Changing a minibinder against a bacteriocin immunity protein

The target is a bacteriocin immunity protein from Burkholderiaceae, or possibly one domain of it.

Target sequence: MNRDELIVLIGRMRESNYASDEEAENDIEILNRNVADPYAMDYIFQKEYEDMSLEEVVDKILSYRPIQL

The site spans helices and loops and mixes hydrophobic, polar and charged side chains. A helical minibinder of 76 residues sits against it.

Starting binder: SKIHRVRALFKYLREQLAKIRAMPISERRIPLLRLGNLARAIYELMARSPETRALARELYTEMSARIDEVMGEVNN

The predicted pose of the binder on its target:
């Protein structure tokens, strides 16, 4: 999933005007399957990050490096 | 509507809690703390809107009680 696709997805999740539970559930599933950062949901919803633009949130998610030993 | 987002997010949190309960007890503490923090953040955001406030409170109360119960298993 590329940067532009993540911006669209996360924009939908933040705007939350879904027509059904299934639409909202599907977006969460897409995020979980395509994003390795365990804190991605935090960046989207926590008050600490509410002033971050969609681009800043996506770039933060994409900069995540799994644990490196 | 914003109601769908609230239900979907709390369903996700319940699924994450189930995954944590499948972990060895010694590994559950940090994931439980993180889940609790996320659940509270979602509740606080959803409670800002009158449309979602009551449902978010109900679902968060249930989720918080369940997280506390699972944390109690870790502490015993």

All structures and binding effects described here are computed, and none is measured. Each step changes the parent sequence, meaning the best design so far, which stays in place unless a variant improves on it.

Step 1 makes R5->K, R7->K, L9->P and I42->V. Binder R5 contacts target M13, R14 and Y18, and binder R7 forms a salt bridge with target D21. Binder L9 rests on target I28 and, like binder I42, on target F45. Should this variant bind better or worse than the start?

Prediction: Far worse, with no reliable placement on the target. Proline may disrupt the first helix, but the four changes cannot be judged separately.

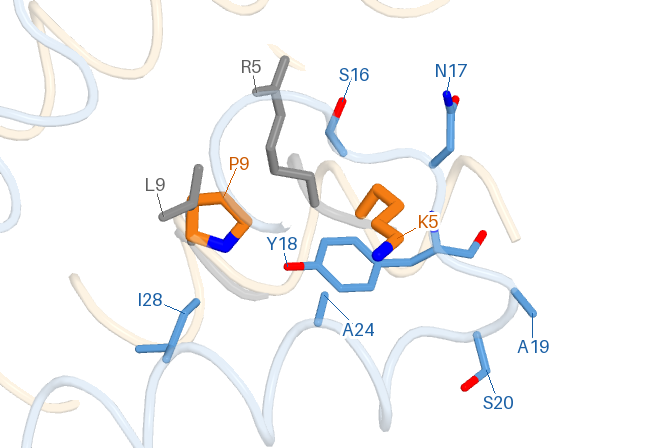
R5->K and L9->P overlaid on the parent pose near target Y18, A24 and I28, with old side chains gray, new ones orange and target residues blue. Only one of the repeated predictions is pictured each time, with dashes for its possible hydrogen bonds; only those that persist from model to model count as bonds in the text.

Step 2 makes R5->Q in the first helix. The arginine hydrogen-bonds to the backbone of target M13 and R14 and lies against Y18. What does this do to the modelled strength of the complex?

Prediction: It strengthens it greatly, and the variant becomes the parent sequence. Glutamine hydrogen-bonds to target S16 and the M13 backbone and fits against S16, Y18 and F45. Binder S1 and K2 gain contacts with target N17 and S16, respectively. A shorter, neutral side chain may let this end of the helix settle.

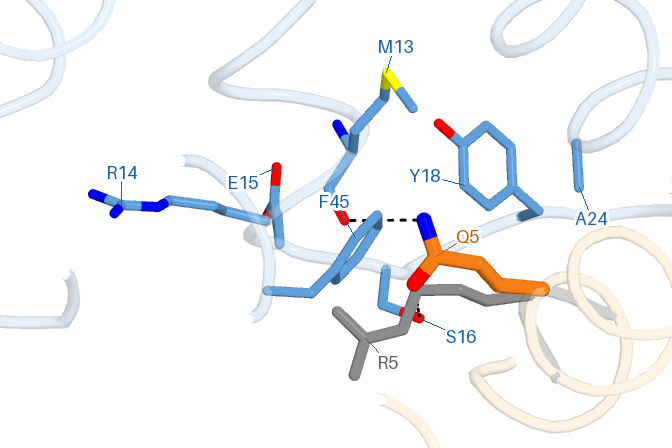
R5->Q among target M13, R14, S16, Y18 and F45.

Step 3 makes I30->E in the second helix, where the isoleucine has no lasting target contact. Is the variant likely to gain or lose affinity?

Prediction: Likely neither. Glutamate also stays clear of the target, which probably explains why the charge is tolerated.

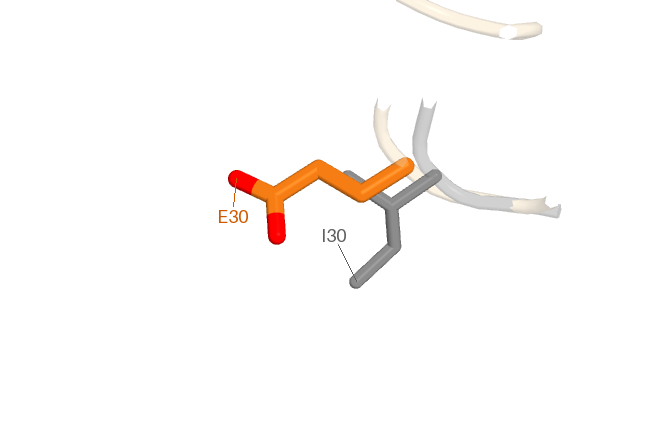
I30->E, with no target residue near enough to draw.

Step 4 makes L38->T. This second-helix leucine lies against target M41 and D42. Is the variant expected to bind more tightly than the parent sequence?

Prediction: No, binding is weaker. Threonine still touches target M41 and hydrogen-bonds to D42, while binder R34 picks up target P38. These additions apparently cannot replace leucine's larger nonpolar surface.

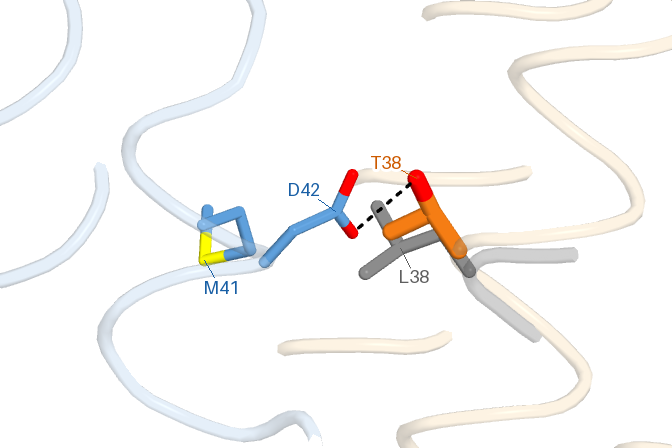
L38->T beside target M41 and D42.

Step 5 makes R57->E in the third helix, where the arginine makes no consistent contact with the target. Should binding be better or worse?

Prediction: Neither, it is about the same. Glutamate finds no partner either, so the charge reversal seems too remote to matter.

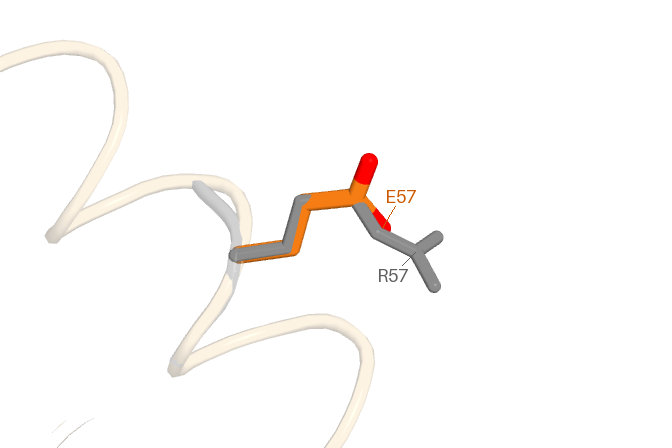
R57->E, with no target residue within drawing range.

Step 6 makes A8->V. This first-helix alanine nestles against target A24 and E25. How does the computed strength of the complex respond?

Prediction: It weakens. Valine also reaches target D21 and I28, but binder Q5 loses its hydrogen bond to target S16 and its contact with F45, and binder R7 loses packing against target D21. The extra bulk probably nudges the helix out of place.

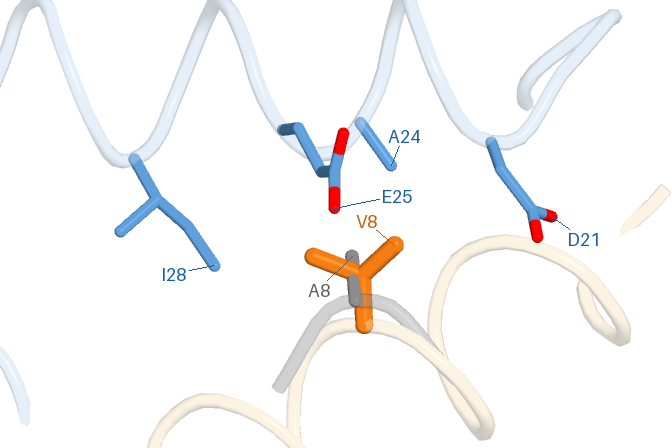
A8->V among target D21, A24, E25 and I28.

Step 7 makes Q5->G, removing a side chain that contacts target M13, S16, Y18 and F45. Is affinity likely to rise or fall?

Prediction: It probably holds, and the parent sequence keeps Q5. Glycine only grazes target S16, Y18 and A24. This suggests that the gain in step 2 owes more to removing arginine than to glutamine's own bonds.

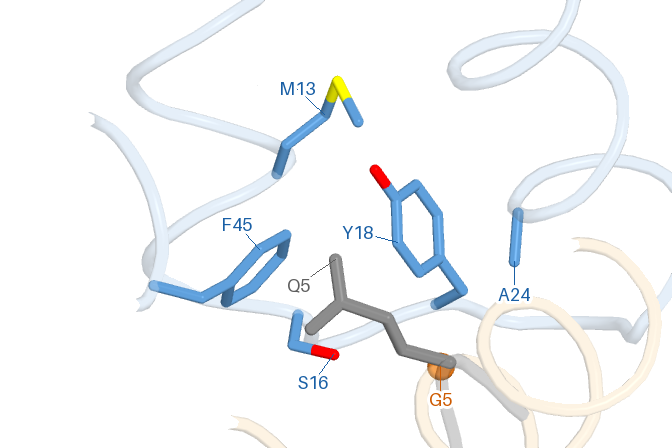
Q5->G near target M13, S16, Y18 and F45.

Step 8 makes L9->V in the first helix, where leucine presses against target I28 and F45. Does the variant bind more tightly in the model?

Prediction: No, it binds more weakly. Valine touches the same residues, so the contacts alone do not explain the loss. Its shorter reach or lower preference for helices may be responsible.

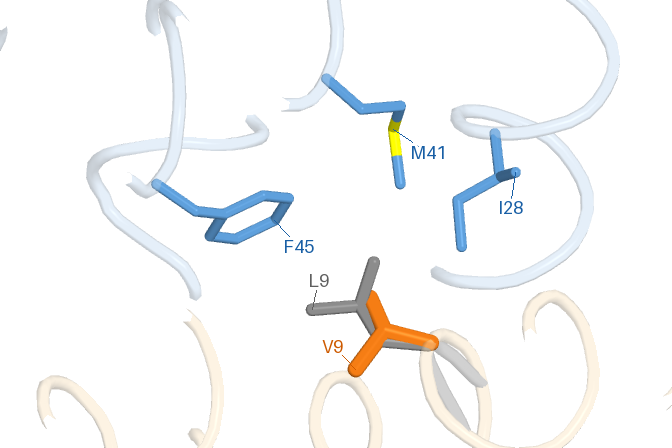
L9->V facing target I28, M41 and F45.

Step 9 makes Y12->V. This first-helix tyrosine covers target I28 and M41. Would the variant be expected to bind better or worse?

Prediction: Worse, binding drops. Valine keeps target I28 but loses M41, suggesting that it takes a large side chain to span both.

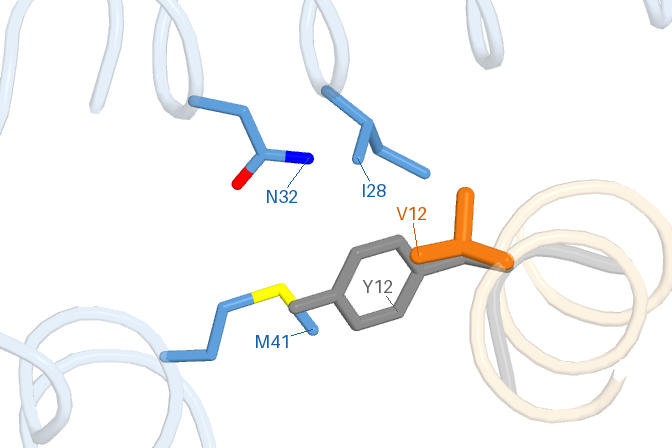
Y12->V near target I28, N32 and M41.

Step 10 combines Q5->G, Y12->F, A41->N and R48->K. Binder Q5 contacts target M13, S16, Y18 and F45, and binder Y12 covers target I28 and M41. Binder A41 touches target Q46, while binder R48 forms a salt bridge with target E50, close to K47. What happens to the modelled strength of the complex?

Prediction: It falls sharply. Phenylalanine and asparagine keep their predecessors' partners, glycine makes only glancing contacts, and lysine loses the salt bridge. That loss may contribute, but is not tested alone. Since step 7 tolerates Q5->G, the other changes or the combination are the likelier cause.

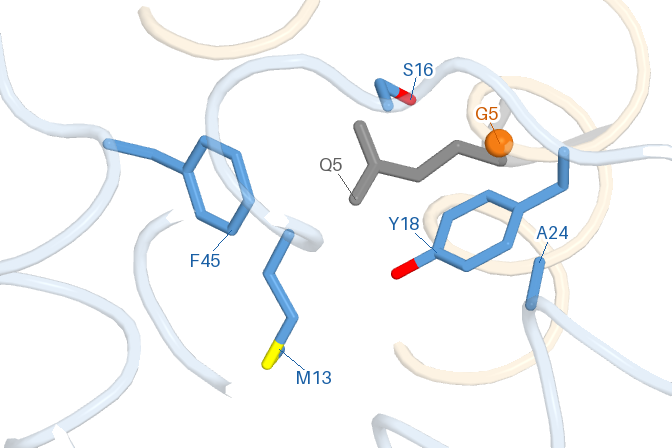
Q5->G, one of the combined changes, near target M13, S16 and Y18.

Step 11 makes K11->Q. This first-helix lysine lies along target E25 and forms a salt bridge with it. Is a gain or a loss of affinity likely?

Prediction: A large loss. Glutamine holds no lasting contact, and binder S1 loses its hydrogen bond to target N17. The charge pair appears to be an important anchor.

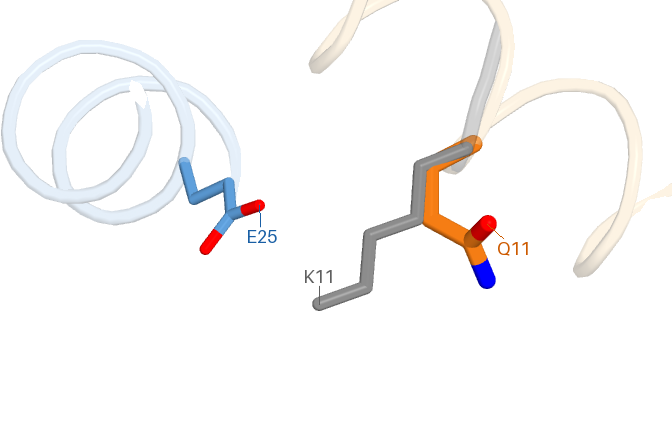
K11->Q beside target E25.

Step 12 makes L38->Y, replacing the leucine that rests on target M41 and D42. Should binding be tighter?

Prediction: No, it is much weaker. Tyrosine retains target M41 but not D42. With threonine also doing worse, this position seems to suit a medium-sized nonpolar side chain.

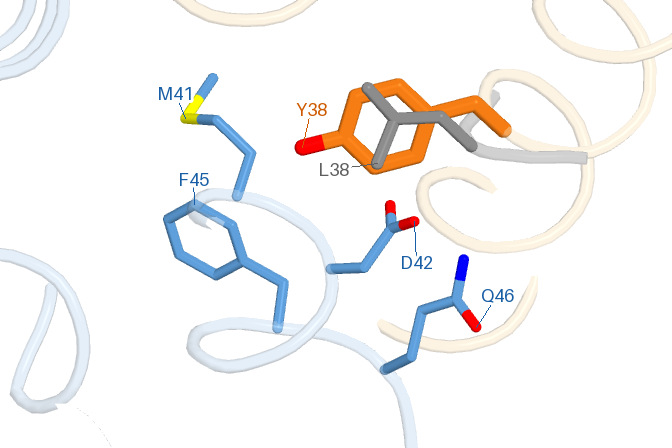
L38->Y among target M41, D42, F45 and Q46.

Step 13 combines H4->Y, K11->N, R34->Y and L45->I. Binder H4 sits along target Y18 to D21, hydrogen-bonding to A19 and D21, and binder K11 pairs with target E25. Binder R34 hydrogen-bonds to target Y39, and binder L45 touches target F45. Is computed binding better or worse?

Prediction: Far worse. The binder adopts a different pose, with its Y34 against target M13, I28, L31, M41, I44 and F45, while the other three new residues lack stable contacts. One well-surrounded ring apparently cannot offset the lost anchors, though no single change can be blamed.

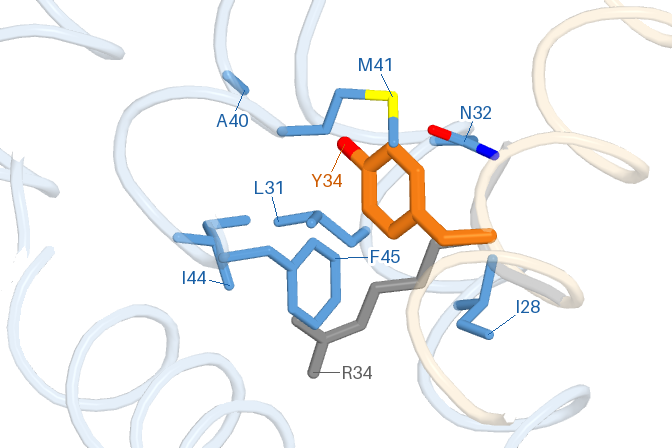
R34->Y near target I28, L31, M41, I44 and F45, with the old binder overlaid on the new pose.

Step 14 makes N37->R in the second helix, where asparagine just brushes target Q46. What is the expected effect on the strength of the complex?

Prediction: Nothing notable. Arginine also just brushes target Q46, so its added length and charge seem to go unused.

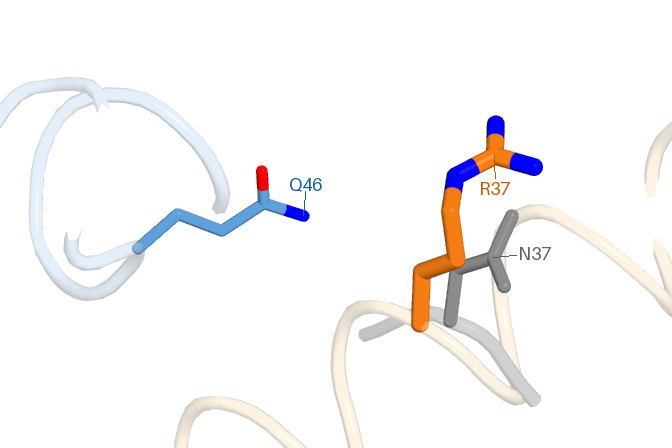
N37->R beside target Q46.

Step 15 makes Y12->S, replacing the ring that lies over target I28 and M41. Is the variant likely to gain or lose affinity?

Prediction: Likely to lose a great deal. No dependable pose emerges, so new contacts cannot be assigned. Small, polar serine presumably covers this hydrophobic patch even less well than valine.

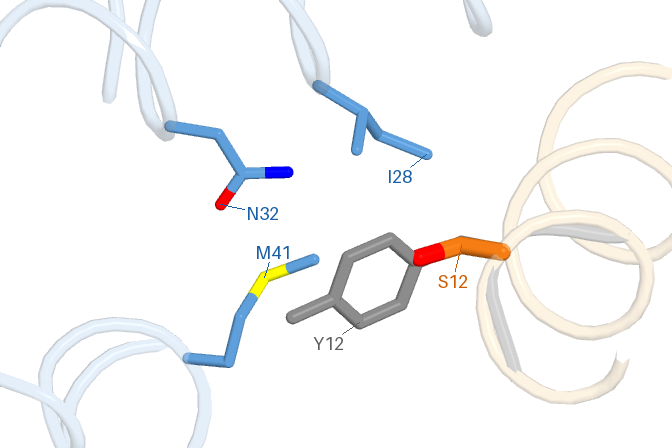
Y12->S overlaid on the parent pose near target I28, N32 and M41.

Step 16 combines Y12->W, N37->H, A41->G and L45->F. Binder Y12 covers target I28 and M41, binder N37 and A41 lie by target Q46, and binder L45 touches target F45. Is this variant expected to bind more tightly?

Prediction: Yes, and it becomes the parent sequence with all four changes. Tryptophan spans target I28 and M41, histidine hydrogen-bonds to target Q46, and glycine skims target F45 and Q46. The new phenylalanine meets target R14 as well as target F45. Binder K2 gains a hydrogen bond to the target E15 backbone, while binder Q5 loses its bond to target S16 and its contact with target F45. Broader aromatic packing is a plausible reason, but this step isolates no change.

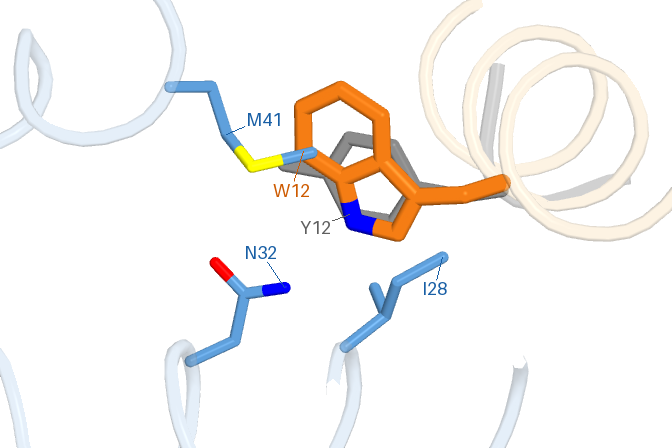
Y12->W near target I28, N32 and M41.

Step 17 combines H4->N, A8->Y, K11->M and I42->R. Binder H4 grips target Y18 to D21, binder A8 sits on target A24 and E25, binder K11 pairs with target E25, and binder I42 touches target F45. Should this bind better or worse than the new parent sequence?

Prediction: Far worse, and its placement is uncertain. Crowding at binder position 8 and loss of the lysine's charge would fit steps 6 and 11, though the other changes may also contribute.

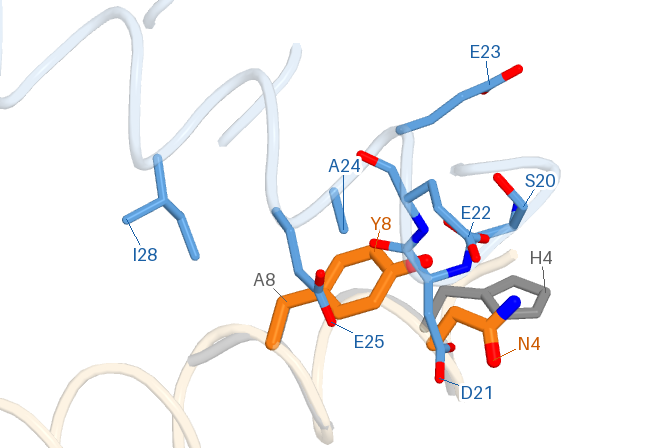
A8->Y and H4->N overlaid on the parent pose near target S20, D21, A24 and E25.

Step 18 combines H4->E, R7->N, F45->W and M46->L. Binder H4 and R7 both engage target D21, binder F45 rests on target R14 and F45, and binder M46 grazes target S16. What does this do to the modelled complex?

Prediction: It weakens it severely, leaving no trustworthy pose. Adding a negative charge and removing a positive one near target D21 could be unfavorable, but the effects cannot be separated.

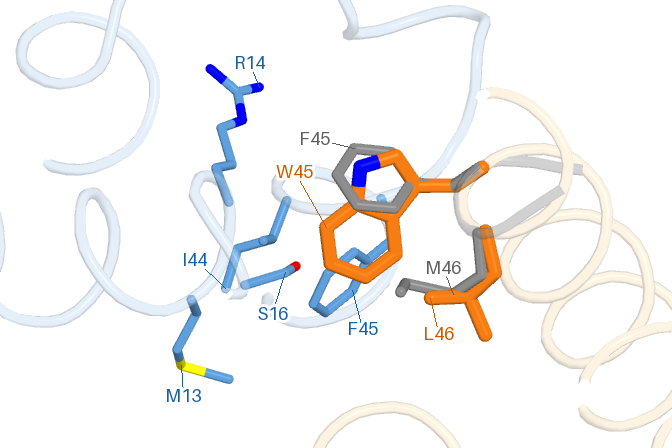
Binder F45->W and M46->L overlaid on the parent pose near target R14, S16 and F45.

Step 19 makes H37->R, replacing the histidine that hydrogen-bonds to target Q46. Is affinity likely to rise or fall?

Prediction: Likely neither, so the parent sequence keeps H37. Arginine makes only faint contact with target Q46, suggesting that histidine's hydrogen bonds are not the main source of the gain in step 16.

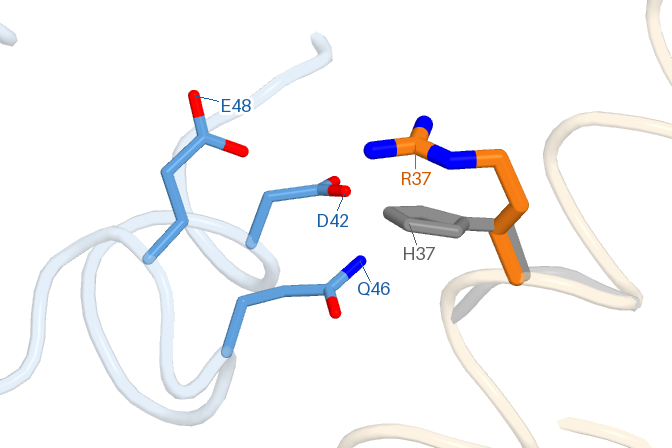
H37->R near target D42, Q46 and E48.

The best design comes from step 16 and carries R5->Q, Y12->W, N37->H, A41->G and L45->F. It is predicted to bind far better than the start, with a confidently modelled interface.

Final binder: SKIHQVRALFKWLREQLAKIRAMPISERRIPLLRLGHLARGIYEFMARSPETRALARELYTEMSARIDEVMGEVNN

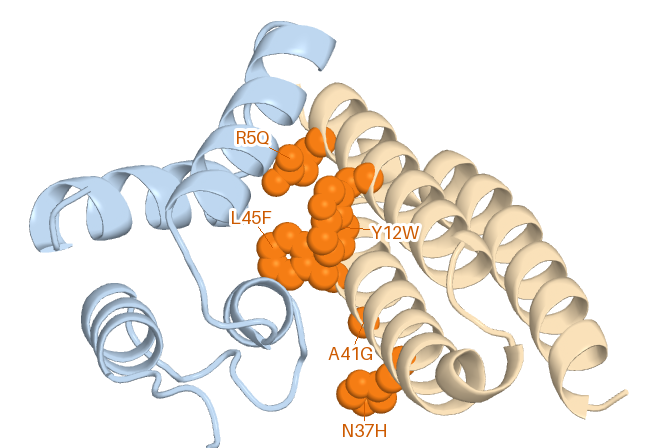
The final complex, with the target pale blue, the binder pale orange and side chains that differ from the start as orange spheres.

The predictions favor a binder whose first two helices cover the hydrophobic patch of target I28, M41 and F45. That means a large aromatic at binder position 12, tyrosine or tryptophan, and leucines at 9 and 38. Binder I42 and F45 extend this cover, although neither is tested alone.

Beside the patch, they favor a positive charge at binder position 11 facing target E25, and a small residue, alanine, at binder position 8. Binder position 5 does better with glutamine than arginine, and glycine alone serves about as well as glutamine. Binder H4 and R7 at target D21, binder R34 at target Y39 and D42, and binder R48 at target E50 look worth keeping, on the weaker evidence of contacts and combined changes. Binder positions 30, 37 and 57 tolerate the single changes tried.

On the binder, the predictions argue against arginine at 5, added bulk at 8, valine and probably proline at 9, a neutral residue at 11, a small one at 12, and threonine or tyrosine at 38.